How does an antibody grip a surface that mixes oily rings, positive charge and bare backbone? This site on the MBD domain of Arabidopsis thaliana putative methyl-CpG-binding domain protein 12 has all three, with aromatic side chains on its strands beside loops carrying glycine, proline and arginine.

The target sequence: TCDTWPSIPPIPTGWSRSVHIRSESTKFADVYYFPPSGERLRSSAEVQSFLDNHPEYVREGVNRSQFSFQIPKP

The starting antibody Fv: VH: EVQLVQSGAEVKKPGSSVKVSCKASGGTFDNYSISWVRQAPGQGLEWMGVILPDIGLTNYAQKFQGRVTITADESTSTAYMELSSLRSEDTAVYYCARSPPTVPVFLSWGQGTLVTVSS VL: NFMLTQPHSVSESPGKTVTISCTRSSGNIGLFYVQWYQQRPGSAPTTVIYENNKRPSGVPDRFSGSIDSSSNSASLTISGLKTEDEADYYCQSAKGGPLLQVFGGGTKLTVL

Modelled complex:
């Protein structure tokens, strides 16, 4: 078996990903994805809804597997 | 509908810092972004960085990384841009601009703040 | 990162049509929204086109925007030119929504 941790998938071209640790809880972090259009996507469900409404990105190969809301490991 | 009002013009010496304010009024929501854009005399628009005030997330253009700090005070609906280690080439009009969360457009611009850096 | 390249200047006579181009150096321009701003001397920029081809309220319909995927460029078209259209025009596009923005170098429109 591989001893390496699963990596975060490559961010789709033109999108960005950020991790924000909530000031009131050190155990919680929010992962955001931002499409070129600027929406703030905070969950896999929101990504799916966004892609359902934006077939142009799906046509270019953007899909759910490219998004991970897990916190990166050291 | 939302107006952005910036602080007044400043004259600064090289090596000092400047902090420009940008107050939003009239229906500001936490999820808008605030960007800072500058324009040197006779030059084009240059994006410096952004803050998402509701979560405090910032990002800066590489050229300004390490010298610029963008902050926001939610209670006063005011964003701030601080630029340190000023040089004469930092002489410019500095604008704040506001973008809604669903459209990557600067719909509202402040009036601009002239910062002059001279010895 | 990418660049947006605009012609330095364009000119045309009143009543005619001018087109200002904005070419994206990398990435498919069709996946990113392009905005256009007008700036008169001494004033803040104002939006004339957003999301490639949409006009904010109050912008005349003689302003239009388009995208050409084959040349990887956007265009601002102003028909029925008026002397009041004489201004600097900037295109703008993003990489990653609000987190990284790029302006074109600007185009000075002269109405002769």

Nothing here is measured: structures and binding outcomes alike are a model's predictions. Antibody residues carry H: for the heavy chain or L: for the light, numbered sequentially along each, and target residues have no prefix. Each candidate is made from the parent sequence, the best design so far, and only improvements carry forward.

## An acid in CDR-H1

Does N to D at position H:31 enhance predicted affinity over the parent sequence? No, it is comparable. Asparagine and aspartate both only graze R40, so the added charge forms no salt bridge.

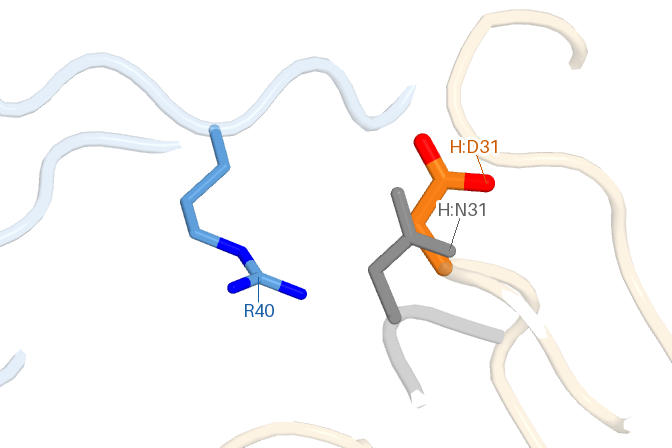
N to D at H:31 beside R40, with the old side chain gray, the new one orange and the target blue. Dashes in these pictures mark polar contacts in a single prediction; the description keeps to bonds found in a majority of the models.

## Threonine and histidine near S37

What should we expect from P to T at position H:104 with Y to H at position L:33? Binding is likely comparable. The CDR-H3 proline and CDR-L1 tyrosine both rest against S37, which their replacements hardly reach. New packing elsewhere, including H:L57 against S18 and F34, may compensate.

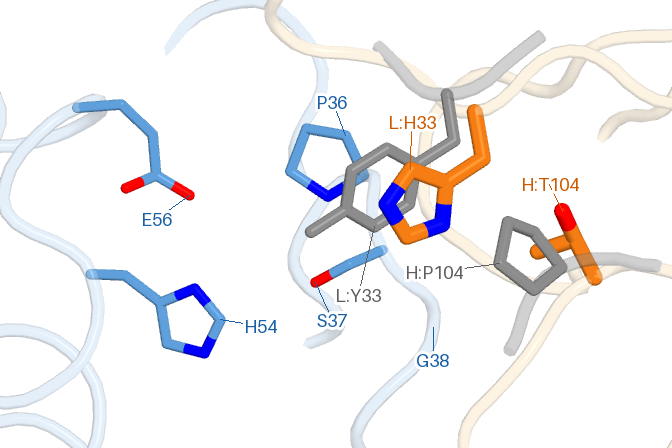
P to T at H:104 and Y to H at L:33, near P36, S37 and G38.

## Asparagine in CDR-H2, tyrosine in CDR-L3

Do I to N at position H:55 and K to Y at position L:95 improve recognition? No, modelled recognition is about the same. H:N55 keeps the isoleucine's contacts with H20 and trades packing against Y32 for a hydrogen bond. L:Y95 lies against G14 and bonds to its backbone, where lysine only brushes past. The new bonds may just repay the cost of taking polar groups out of water.

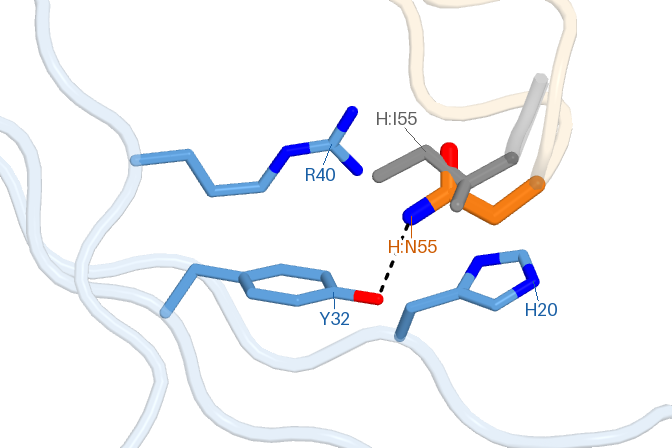
I to N at H:55, with H20, Y32 and R40.

## Aspartate paired with serine

Does N to D at position H:31 plus T to S at position H:102 give better affinity? Yes, predicted affinity is better, and both swaps join the parent sequence. H:31 goes from grazing R40 to a backbone hydrogen bond with it. In CDR-H3, serine settles against E39, which threonine only skims. Since the aspartate alone makes little difference, the gain presumably needs the serine, by itself or in combination.

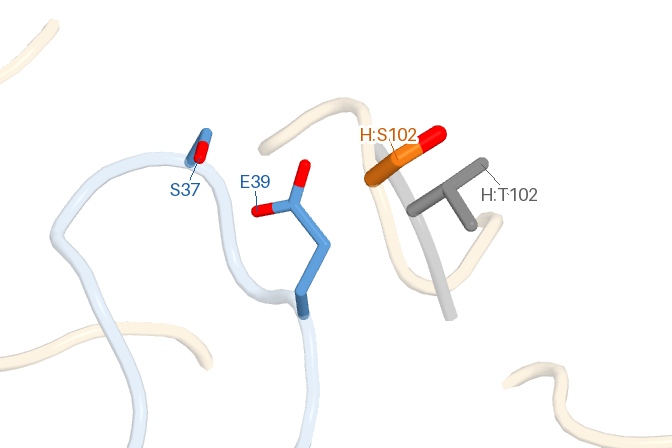
T to S at H:102, with S37 and E39.

## Isoleucine and histidine near S37

Is affinity enhanced by P to I at position H:104 with Y to H at position L:33? No, it is computed to be comparable. Isoleucine keeps the S37 contact and adds G38, while histidine keeps S37 and gives up P36. Elsewhere, L:L31 gains a hold on Y57 as heavy-chain bonds to R40 and E39 disappear, perhaps an even trade.

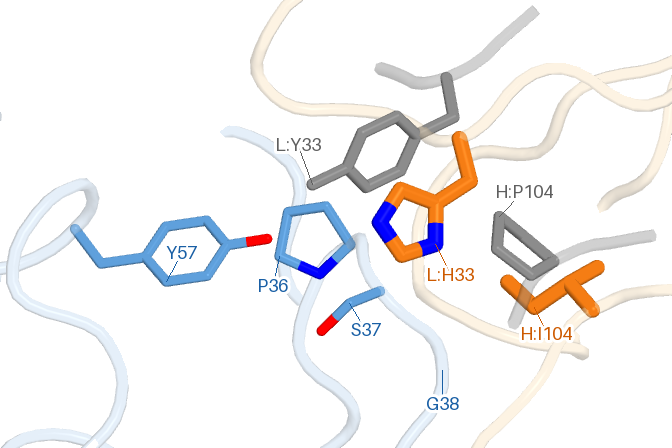
P to I at H:104 and Y to H at L:33, with P36, S37, G38 and Y57.

## A serine in CDR-L3

What is the expected effect of G to S at position L:97? Binding likely improves, and the swap stays. Glycine brushes several residues, including G14 and P36, and serine brushes only P36, so local contacts do not explain the gain.

The pose shifts, however. H:D31 forms a salt bridge with R42, H:I55 meets H20, and H:P101 moves its backbone bond from E39 to R40. Serine is less flexible than glycine and may favor this arrangement.

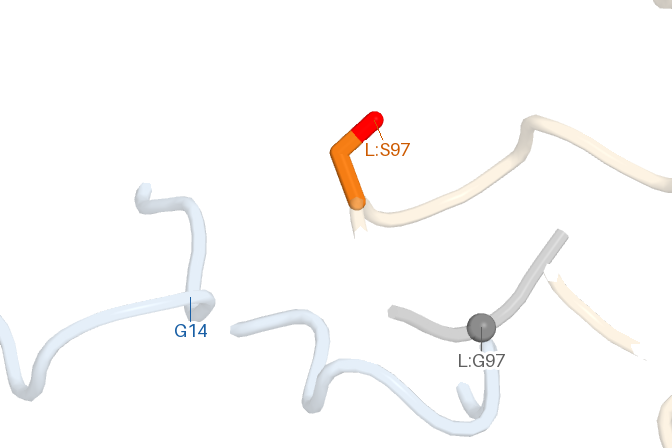
G to S at L:97 near G14, with the old binder laid onto the new pose.

## Tyrosine and lysine by the arginines

Does recognition improve with D to Y at position H:31 and P to K at position H:101? No, it is predicted to worsen. Tyrosine leans on R40 but replaces the R42 salt bridge with a hydrogen bond. Lysine loses the proline's contacts with both arginines. Removing an acid and adding a base plausibly suits this positive patch poorly, though neither swap is tested alone.

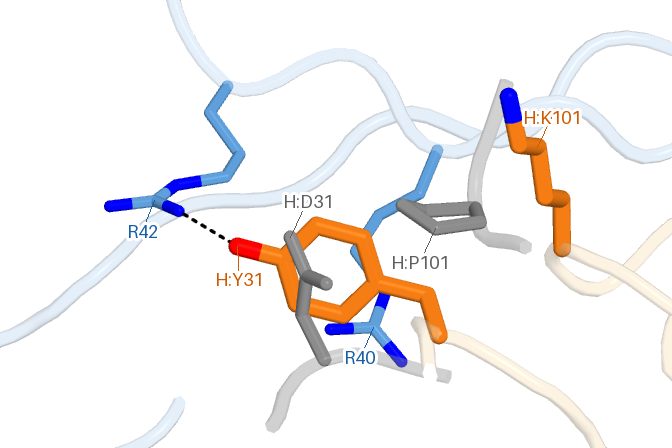
D to Y at H:31 and P to K at H:101, with R40 and R42.

## Two polar swaps in CDR-L3

Do G to Q at position L:96 and P to S at position L:98 give better affinity? No, modelled affinity is poorer. Glutamine, like glycine, makes only glancing contact. Proline lies across G14, W15, S16 and F34, whereas serine offers a backbone bond to P35. The R42 salt bridge also goes. Lost packing and an altered loop shape could both contribute.

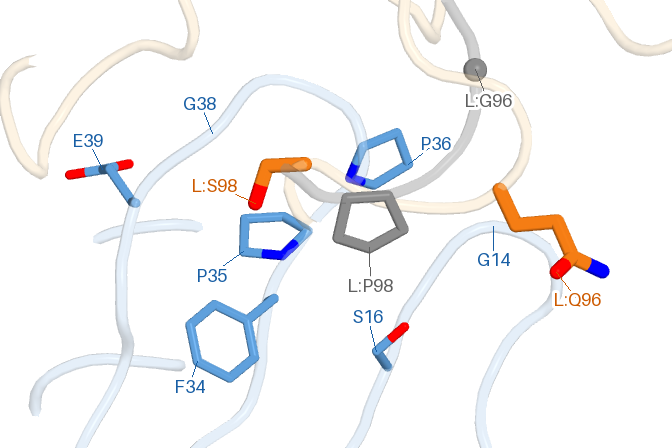
G to Q at L:96 and P to S at L:98, near G14, S16, F34 and P35.

## Smaller side chains in CDR-L1

Do L to G at position L:31 and F to V at position L:32 enhance affinity? No, predicted affinity is greatly diminished. In the parent sequence, leucine sits against E56, Y57 and E60, and phenylalanine covers P36. The candidate cannot be placed reliably on the target, so lost hydrophobic contact is only a plausible cause.

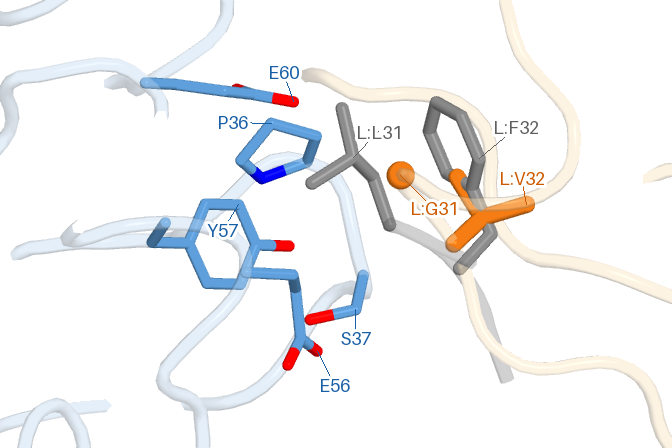
L to G at L:31 and F to V at L:32, near P36, E56, Y57 and E60.

## Larger side chains in CDR-L3

How should A to I at position L:94 with P to Y at position L:98 affect binding? It is likely to be severely impaired. Alanine just reaches P36, while proline fits against G14, W15, S16 and F34. No dependable bound arrangement emerges for the candidate. Extra bulk may crowd the loop, or the loop may need proline's rigidity.

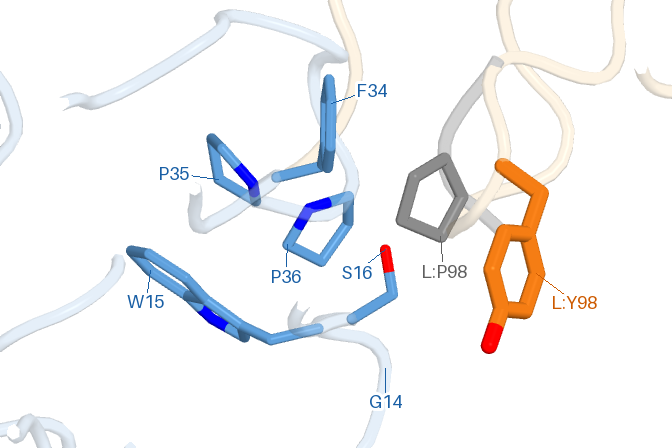
P to Y at L:98, near G14, W15, S16 and F34.

## Threonine in CDR-L1

Does Y to T at position L:33 improve recognition? No, computed recognition worsens sharply. Tyrosine touches S37 and reaches E39 and H54, hydrogen bonding to both. Threonine keeps only S37, and the heavy chain loses its R42 salt bridge and backbone bond to R40. A short, branched side chain may be unable to support the pose as a ring does.

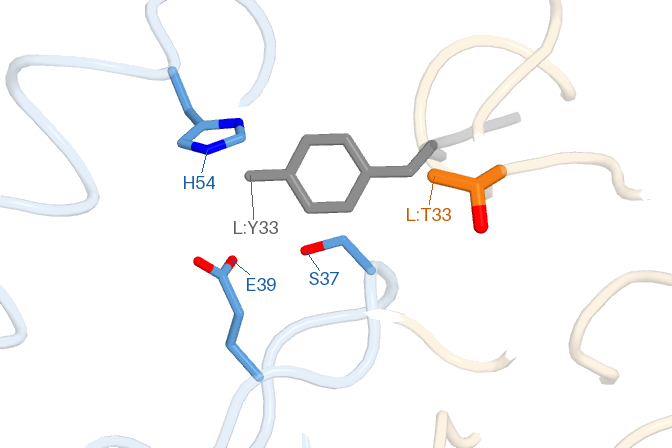
Y to T at L:33, with S37, E39 and H54.

## Aspartate in CDR-H3, histidine in CDR-L1

Does P to D at position H:101 with Y to H at position L:33 give better affinity? Yes, predicted affinity is better, and both swaps are kept. Aspartate exchanges proline's R40 backbone bond and R42 packing for a salt bridge with R40. Next door, H:S102 now meets F34 and bonds to the G38 backbone.

Histidine retains only S37, as threonine does, so tyrosine's longer reach seems dispensable in this setting. Charge pairing is an attractive explanation for the gain, but no candidate isolates either swap.

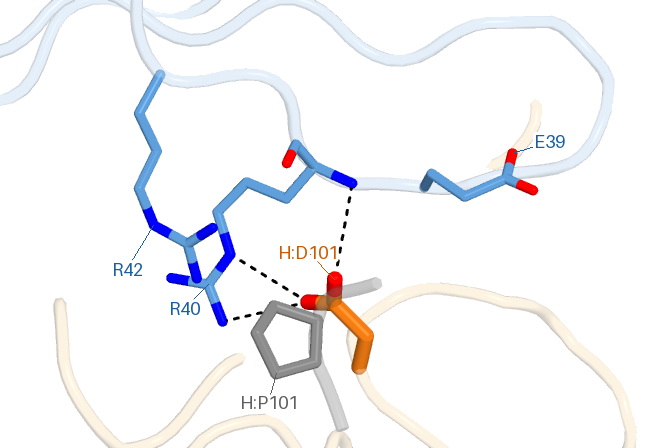
P to D at H:101, with E39, R40 and R42.

## Rings in CDR-H2

Is affinity enhanced by D to W at position H:54 with I to H at position H:55? No, it is predicted to fall steeply. The aspartate pairs with R40, and the isoleucine nestles against H20 and Y32. The model finds no convincing placement with the two rings. Lost charge, added bulk or both could be responsible.

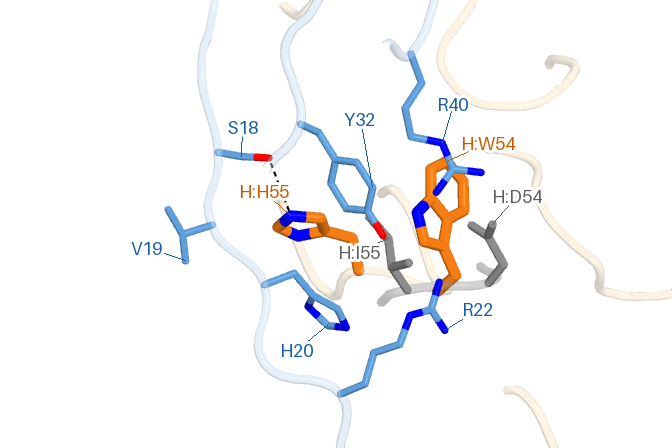
D to W at H:54 and I to H at H:55, near H20, Y32 and R40.

## Histidine facing P36

What is the outlook for F to H at position L:32? Binding is expected to be badly impaired. Phenylalanine presses against G14 and P36, which histidine scarcely touches, and L:S97 loses a hydrogen bond to S16. Glycine and proline offer no polar side chains, so this patch probably prefers the larger, oilier ring.

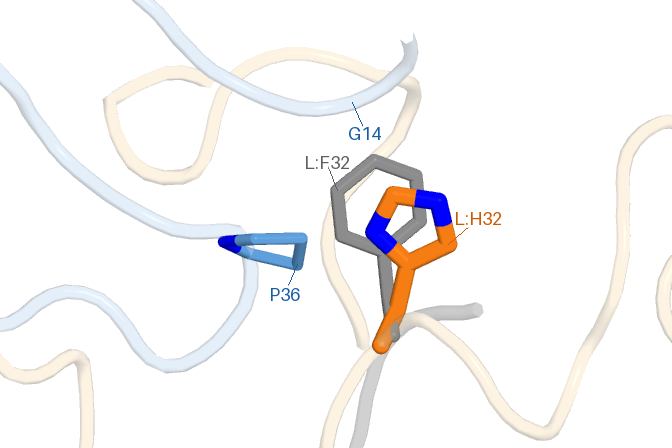
F to H at L:32, with G14 and P36.

## Serine in CDR-H1, asparagine in CDR-L3

Do Y to S at position H:32 and S to N at position L:97 improve recognition? No, predicted recognition is essentially unaffected. Neither residue at H:32 makes lasting contact with the target. At L:97, packing against S16 replaces a hydrogen bond to it. H:I55 lets go of H20 while H:L57 picks it up, which may balance out.

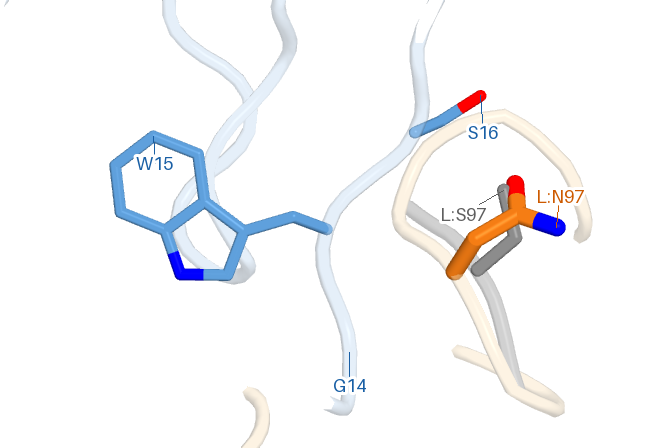
S to N at L:97, with G14, W15 and S16.

## What this target wants

The best design carries N to D at H:31, P to D at H:101, T to S at H:102, Y to H at L:33 and G to S at L:97. It is predicted to bind far better than the start, with moderate confidence in the modelled interface.

Its sequence: VH: EVQLVQSGAEVKKPGSSVKVSCKASGGTFDDYSISWVRQAPGQGLEWMGVILPDIGLTNYAQKFQGRVTITADESTSTAYMELSSLRSEDTAVYYCARSPDSVPVFLSWGQGTLVTVSS VL: NFMLTQPHSVSESPGKTVTISCTRSSGNIGLFHVQWYQQRPGSAPTTVIYENNKRPSGVPDRFSGSIDSSSNSASLTISGLKTEDEADYYCQSAKGSPLLQVFGGGTKLTVL

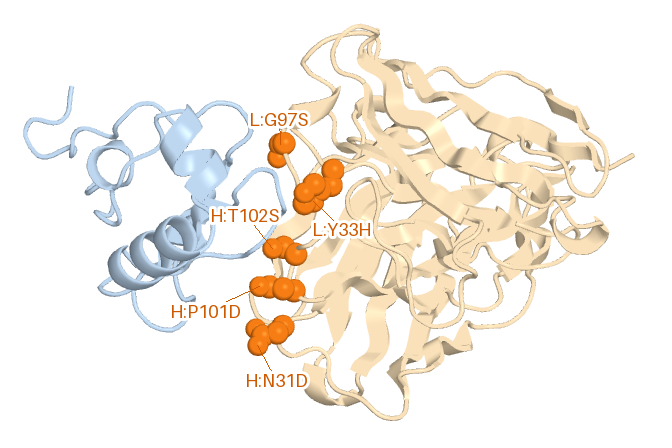
The whole final complex, with the target pale blue, the binder pale orange and side chains that differ from the start as orange spheres.

The predictions favor acids facing the arginines, with H:D31 at R42 and both H:D54 and H:D101 at R40. They also favor nonpolar cover for the rings: H:L52, H:L57, L:P98 and L:L99 around F34, H:I55 against H20 and Y32, and especially L:F32 over G14 and P36. Small polar residues fit between these patches, with H:S102 bonding to the G38 backbone and L:S97 to S16. L:33 appears to need a ring, either tyrosine or histidine, while H:32 and H:104 look tolerant.

The clearest predicted things to avoid are histidine at L:32 and threonine at L:33. The paired swaps also argue against making the arginine-facing loops more positive, shrinking the oily side chains of CDR-L1, adding rings at H:54 and H:55, or replacing L:P98.